# Mutating a minibinder against a bacterial methylated-DNA–protein-cysteine methyltransferase

The starting design is a helical minibinder of 78 residues with no reliably predicted position on its target, a bacterial methylated-DNA–protein-cysteine methyltransferase.

Target sequence: MTVPNLFEQVYGLVRQVPSGRVVTYGQVAWALGRPRIARQVGWAMRACPNDVPWHRVVNGQGRLSTRPKIGNVNPQRMLLEAEGVHFELDGRIDLVVYGWDGWQQG

Starting binder: HIPILSVKEVRFYINIGKRLIEIAKKNKKAGVRPLKKIIELTKKVMKMVENGELGSRADELKEALKKLLKEIEEELRQ

All structures and outcomes here are computed rather than measured, with each effect judged by comparing modelled interfaces. Each candidate is compared with the template, the best design so far, to which it adds one mutation. Residues belong to the binder unless marked as the target's.

## L41G

Replacing L41 in helix 2 with glycine is predicted to boost binding greatly. The binder now takes a defined position, with G41 just grazing target G71. Such a close approach probably leaves no room for leucine. L41G enters the template.

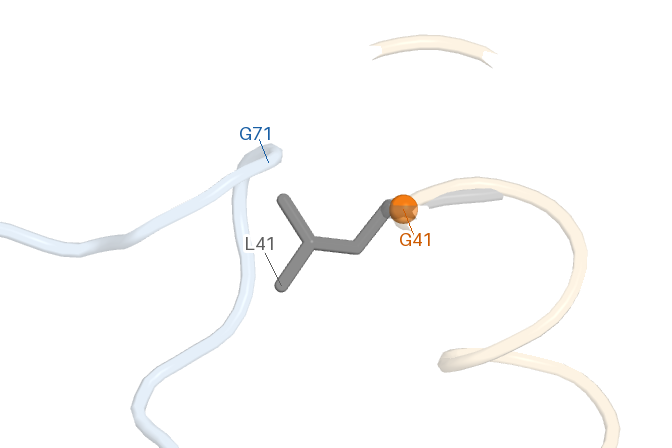
L41G beside target G71, with the old binder laid onto the new pose, the old side chain in gray, the new residue in orange and the target in blue. These views use one predicted model apiece and draw its polar contacts as dashes; the text goes by what most predictions agree on, which may be fewer bonds.

## I23W

With I23W in helix 1, computed binding goes down sharply. Isoleucine rests against target A82 and E83, whereas the tryptophan variant cannot be placed reliably. The double ring is probably too bulky for this spot.

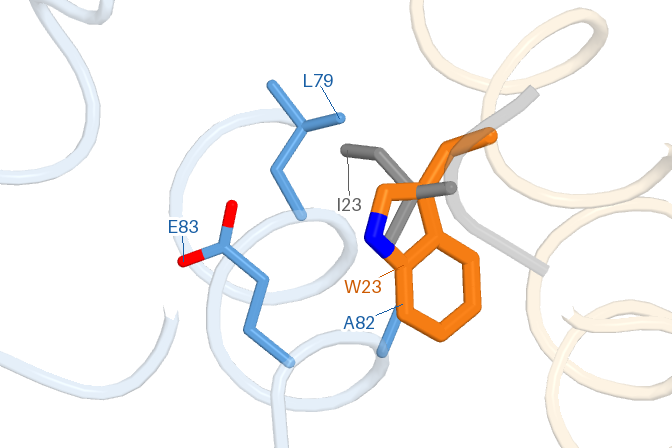
I23W with target L79, A82 and E83.

## F12Q

F12Q, also in helix 1, underperforms badly in silico. Phenylalanine lies against target W54, I70 and P75, and with glutamine the binder's position becomes uncertain. A flexible, polar amide seems a poor substitute for an aromatic ring on this hydrophobic patch.

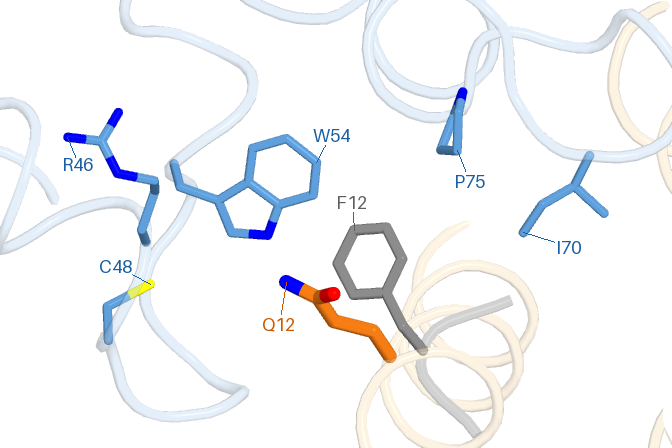
F12Q with target R46, C48, W54, I70 and P75.

## N27K

Predicted binding is weaker with the loop mutation N27K. Asparagine only brushes target A82, E83 and G84, while lysine leans on target E83 and hydrogen-bonds to its backbone. Elsewhere, L5 gains contact with target I70, but A30 loses target A82. The new hydrogen bond may come at the price of a less favorable overall fit.

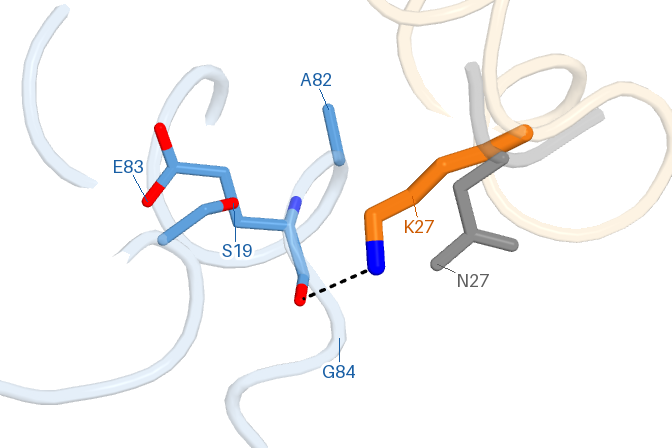
N27K with target S19, A82, E83 and G84.

## P34I

In helix 2, P34I is predicted to diminish binding greatly. Proline nestles against target M78, E81 and A82, and isoleucine gives up the glutamate contact. V45 gains target I70, but I23 loses target E83 and A30 loses target A82. The branched side chain may shift a helix that the compact proline ring lets sit close.

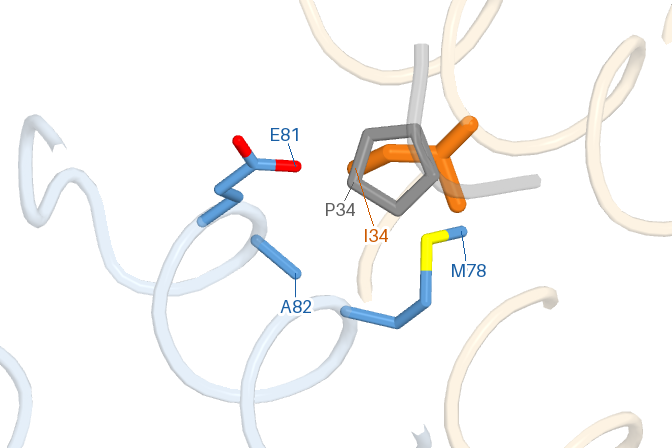
P34I with target M78, E81 and A82.

## G31A

G31A outperforms the template in silico. Glycine hardly reaches target A82, whereas alanine settles against it. The added methyl group plausibly fills a small gap and may also steady helix 2, since alanine favors helices more than glycine does. The mutation is kept.

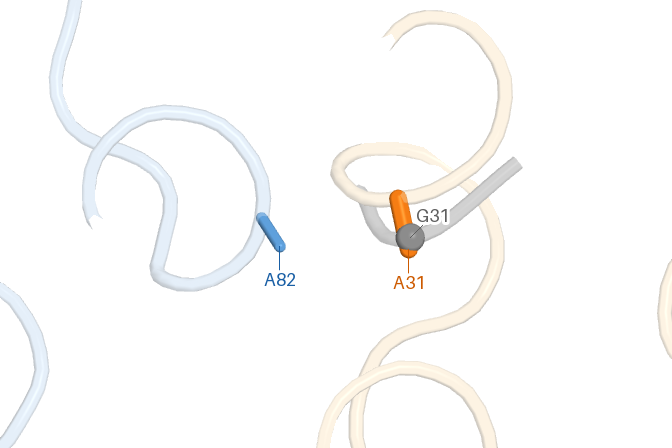
G31A with target A82.

## I16F

Computed binding goes up with I16F in helix 1. Isoleucine contacts target P75 and L79, and phenylalanine extends that footprint to target V73 and M78. N15 also gains target N50 and I23 gains target L79, while L20 loses target M78. The broad ring appears to cover this nonpolar surface more fully, and I16F joins the template.

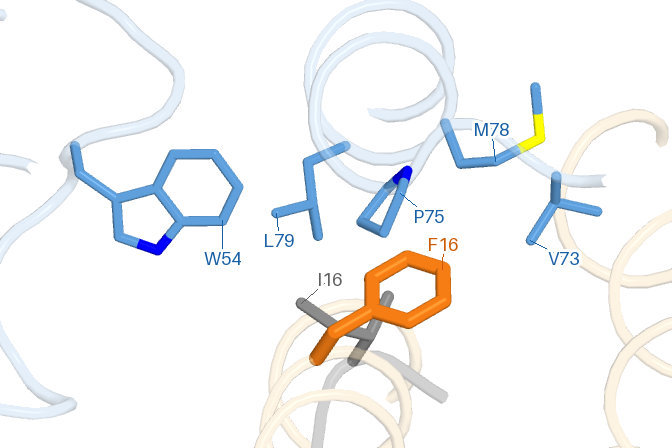
I16F with target W54, V73, P75, M78 and L79.

## I38T

I38T in helix 2 makes predicted binding stronger. Isoleucine presses on target M78, while threonine only skims target V73 and M78. Lighter contact does not itself explain the gain, though a smaller side chain might leave room for F16, which meets the same target residues. I38T is carried forward.

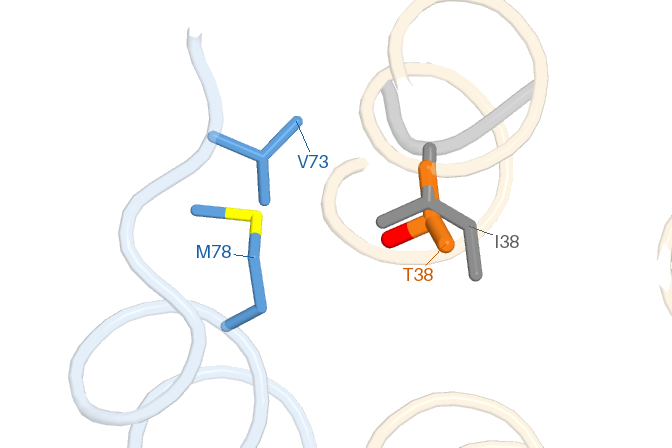
I38T with target V73 and M78.

## R33W

R33W in helix 2 leaves computed binding about the same. Arginine forms a salt bridge with target E81 but also lies near the positive charge of target R77. Tryptophan keeps only a faint touch on target E81, so the lost attraction and the relieved repulsion may cancel. The template retains R33.

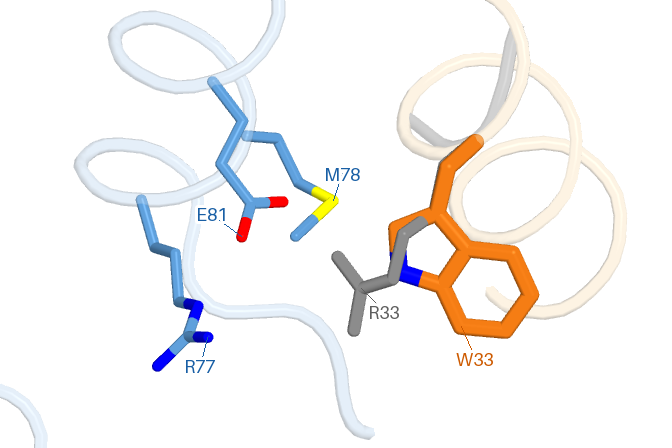
R33W with target R77, M78 and E81.

## P34I on the updated template

On a template that now includes G31A+I16F+I38T, P34I underperforms in silico. This time isoleucine keeps proline's contacts with target M78, E81 and A82. However, A30 again loses target A82, and R33 moves away from target R77, suggesting that this end of the helix is displaced.

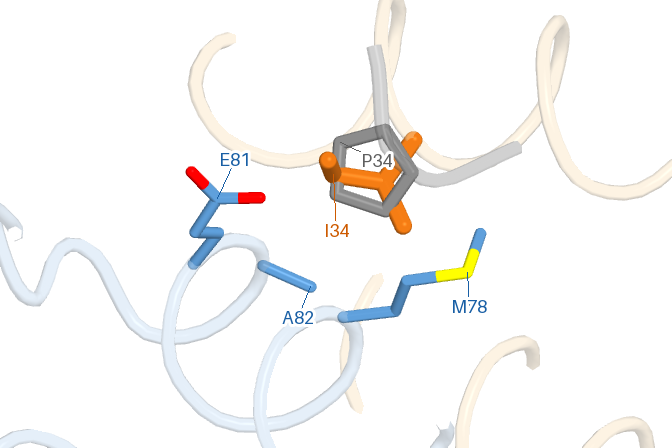
P34I with target M78, E81 and A82.

## N27D

Predicted binding is essentially unchanged by N27D. Asparagine's slight contacts with target A82, E83 and G84 dwindle to a touch on target A82. This loop side chain seems to contribute little in either form, and N27 stays.

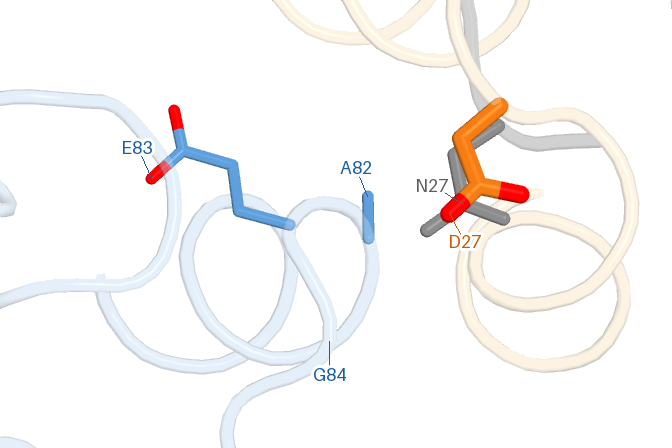
N27D with target A82, E83 and G84.

## A30L

A30L, early in helix 2, performs on a par with the template in silico. Alanine sits against target A82, while leucine reaches target G84 instead, and A31 loses its own contact with target A82. The exchange appears roughly even and is not adopted.

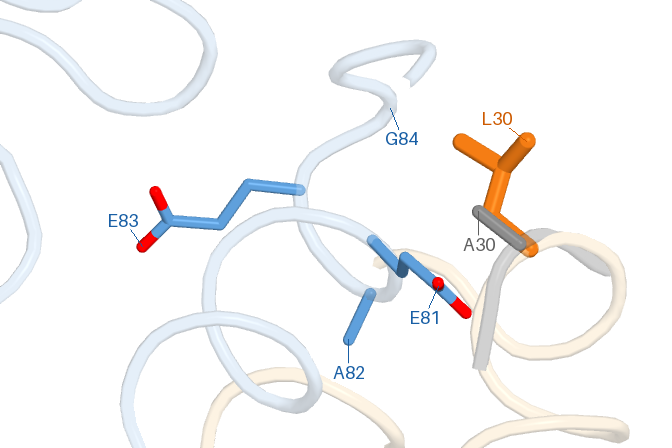
A30L with target E81, A82, E83 and G84.

## P34L

Computed binding falls steeply with P34L. Leucine still meets target M78, E81 and A82, but both A30 and A31 lose target A82, and R33 draws away from target R77. Because A30L gives up the same alanine contacts at no evident cost, their loss is unlikely to be the whole cause. As with isoleucine, the larger side chain probably disturbs how the helix sits.

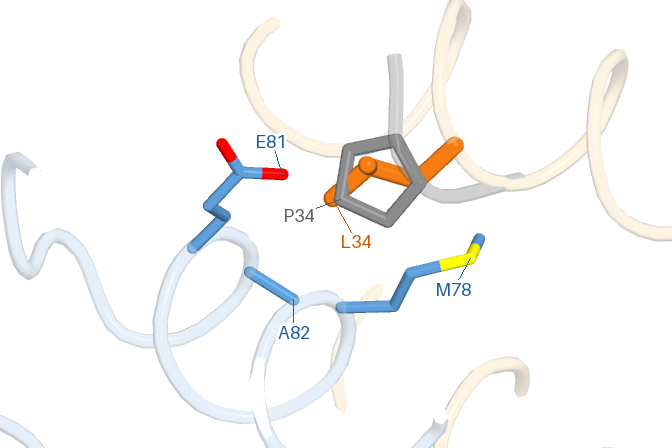
P34L with target M78, E81 and A82.

## K8D

Reversing a charge in helix 1 with K8D has little effect on predicted binding. Neither lysine nor aspartate makes a consistent contact with the target, which probably explains the tolerance. K8 remains.

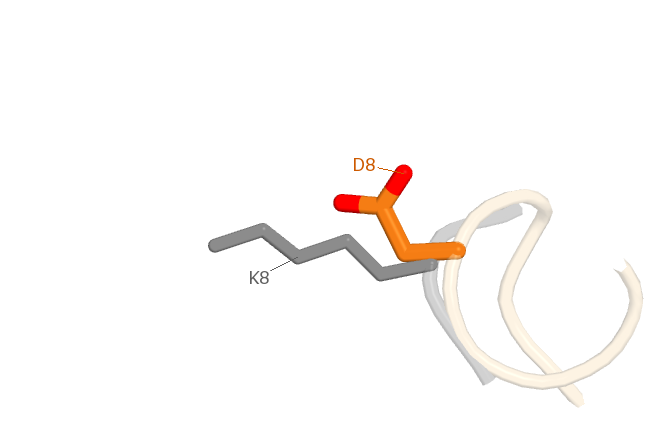
K8D, with no target residue close enough to draw.

## K44L

With K44L in helix 2, computed binding holds level. Both side chains lie against target G71 and N72, suggesting that lysine contributes through its hydrocarbon stem, which leucine can mimic. The template keeps lysine.

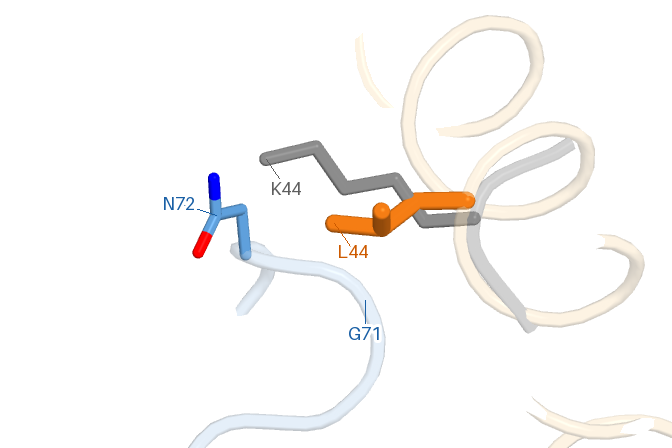
K44L with target G71 and N72.

## K8E

K8E roughly matches the template in silico. Glutamate is longer than aspartate but, like the original lysine, finds no lasting partner on the target. The mutation is left out.

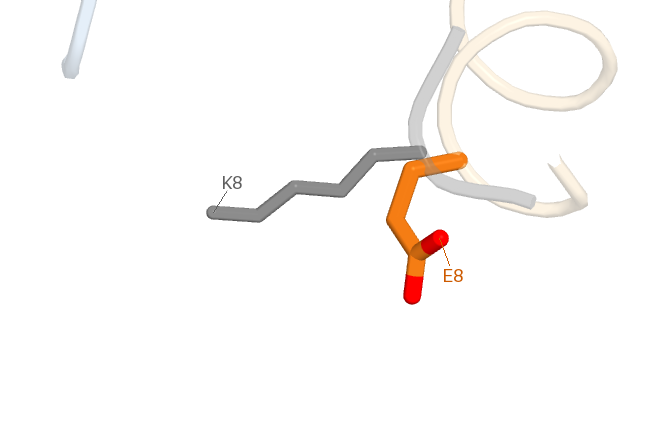
K8E, with no target residue near enough to show.

## A31G

Reverting to glycine with A31G makes no clear difference to predicted binding. The contact with target A82 fades to a light touch, while L20 regains target M78, perhaps in compensation. Alanine's earlier advantage therefore seems to depend on the surrounding sequence. A31 stays in the template.

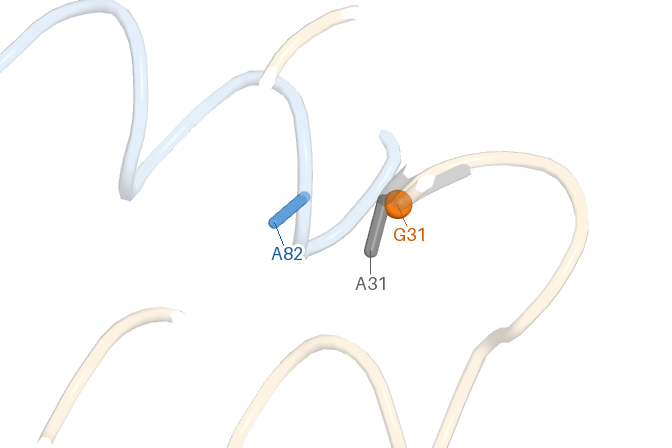
A31G with target A82.

## Y13I

Y13I in helix 1 is predicted to diminish binding. Isoleucine preserves tyrosine's contact with target I70, but L5 loses that same residue and K44 loses target N72. The aromatic ring may help seat this target loop against the rest of the binder, and Y13 is retained.

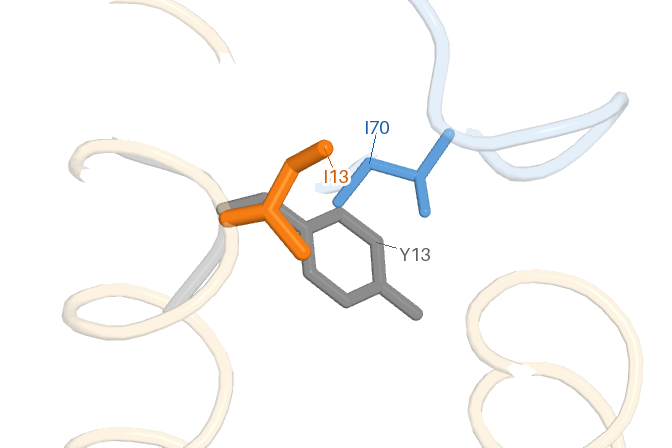
Y13I with target I70.

## The final design

The best design overall carries L41G+G31A+I16F+I38T. Its predicted binding is far stronger than that of the start, and its interface is modelled with confidence.

Final binder: HIPILSVKEVRFYINFGKRLIEIAKKNKKAAVRPLKKTIEGTKKVMKMVENGELGSRADELKEALKKLLKEIEEELRQ

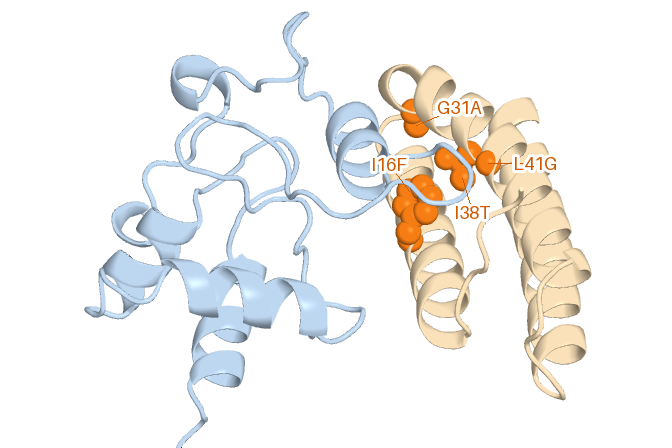
The final complex, with the target in pale blue, the binder in pale orange and the side chains that differ from the start as orange spheres.

## What this target wants from a binder

The predictions favor an aromatic face on helix 1. F12 covers target W54, R67, I70 and P75, Y13 meets target I70, and F16 spans target V73, P75, M78 and L79. Further along, a medium-sized hydrophobic residue, I23, fits against target L79, A82 and E83. Unmutated positions add contacts of untested importance, including hydrogen bonds from R19 to the backbone of target N50 and V52.

On helix 2, the predictions favor compact residues: above all glycine at 41, beside target G71, and proline at 34, against target M78, E81 and A82. Threonine is preferred to isoleucine at 38, and alanine at 31 helps in one background but makes little difference in another. Positions 8, 30, 33 and 44 tolerate the substitutions tried, without predicted gain.

The choices to avoid, by these predictions, are leucine at 41, isoleucine or leucine at 34, tryptophan at 23, lysine at 27, and trading the aromatic rings for glutamine at 12 or isoleucine at 13.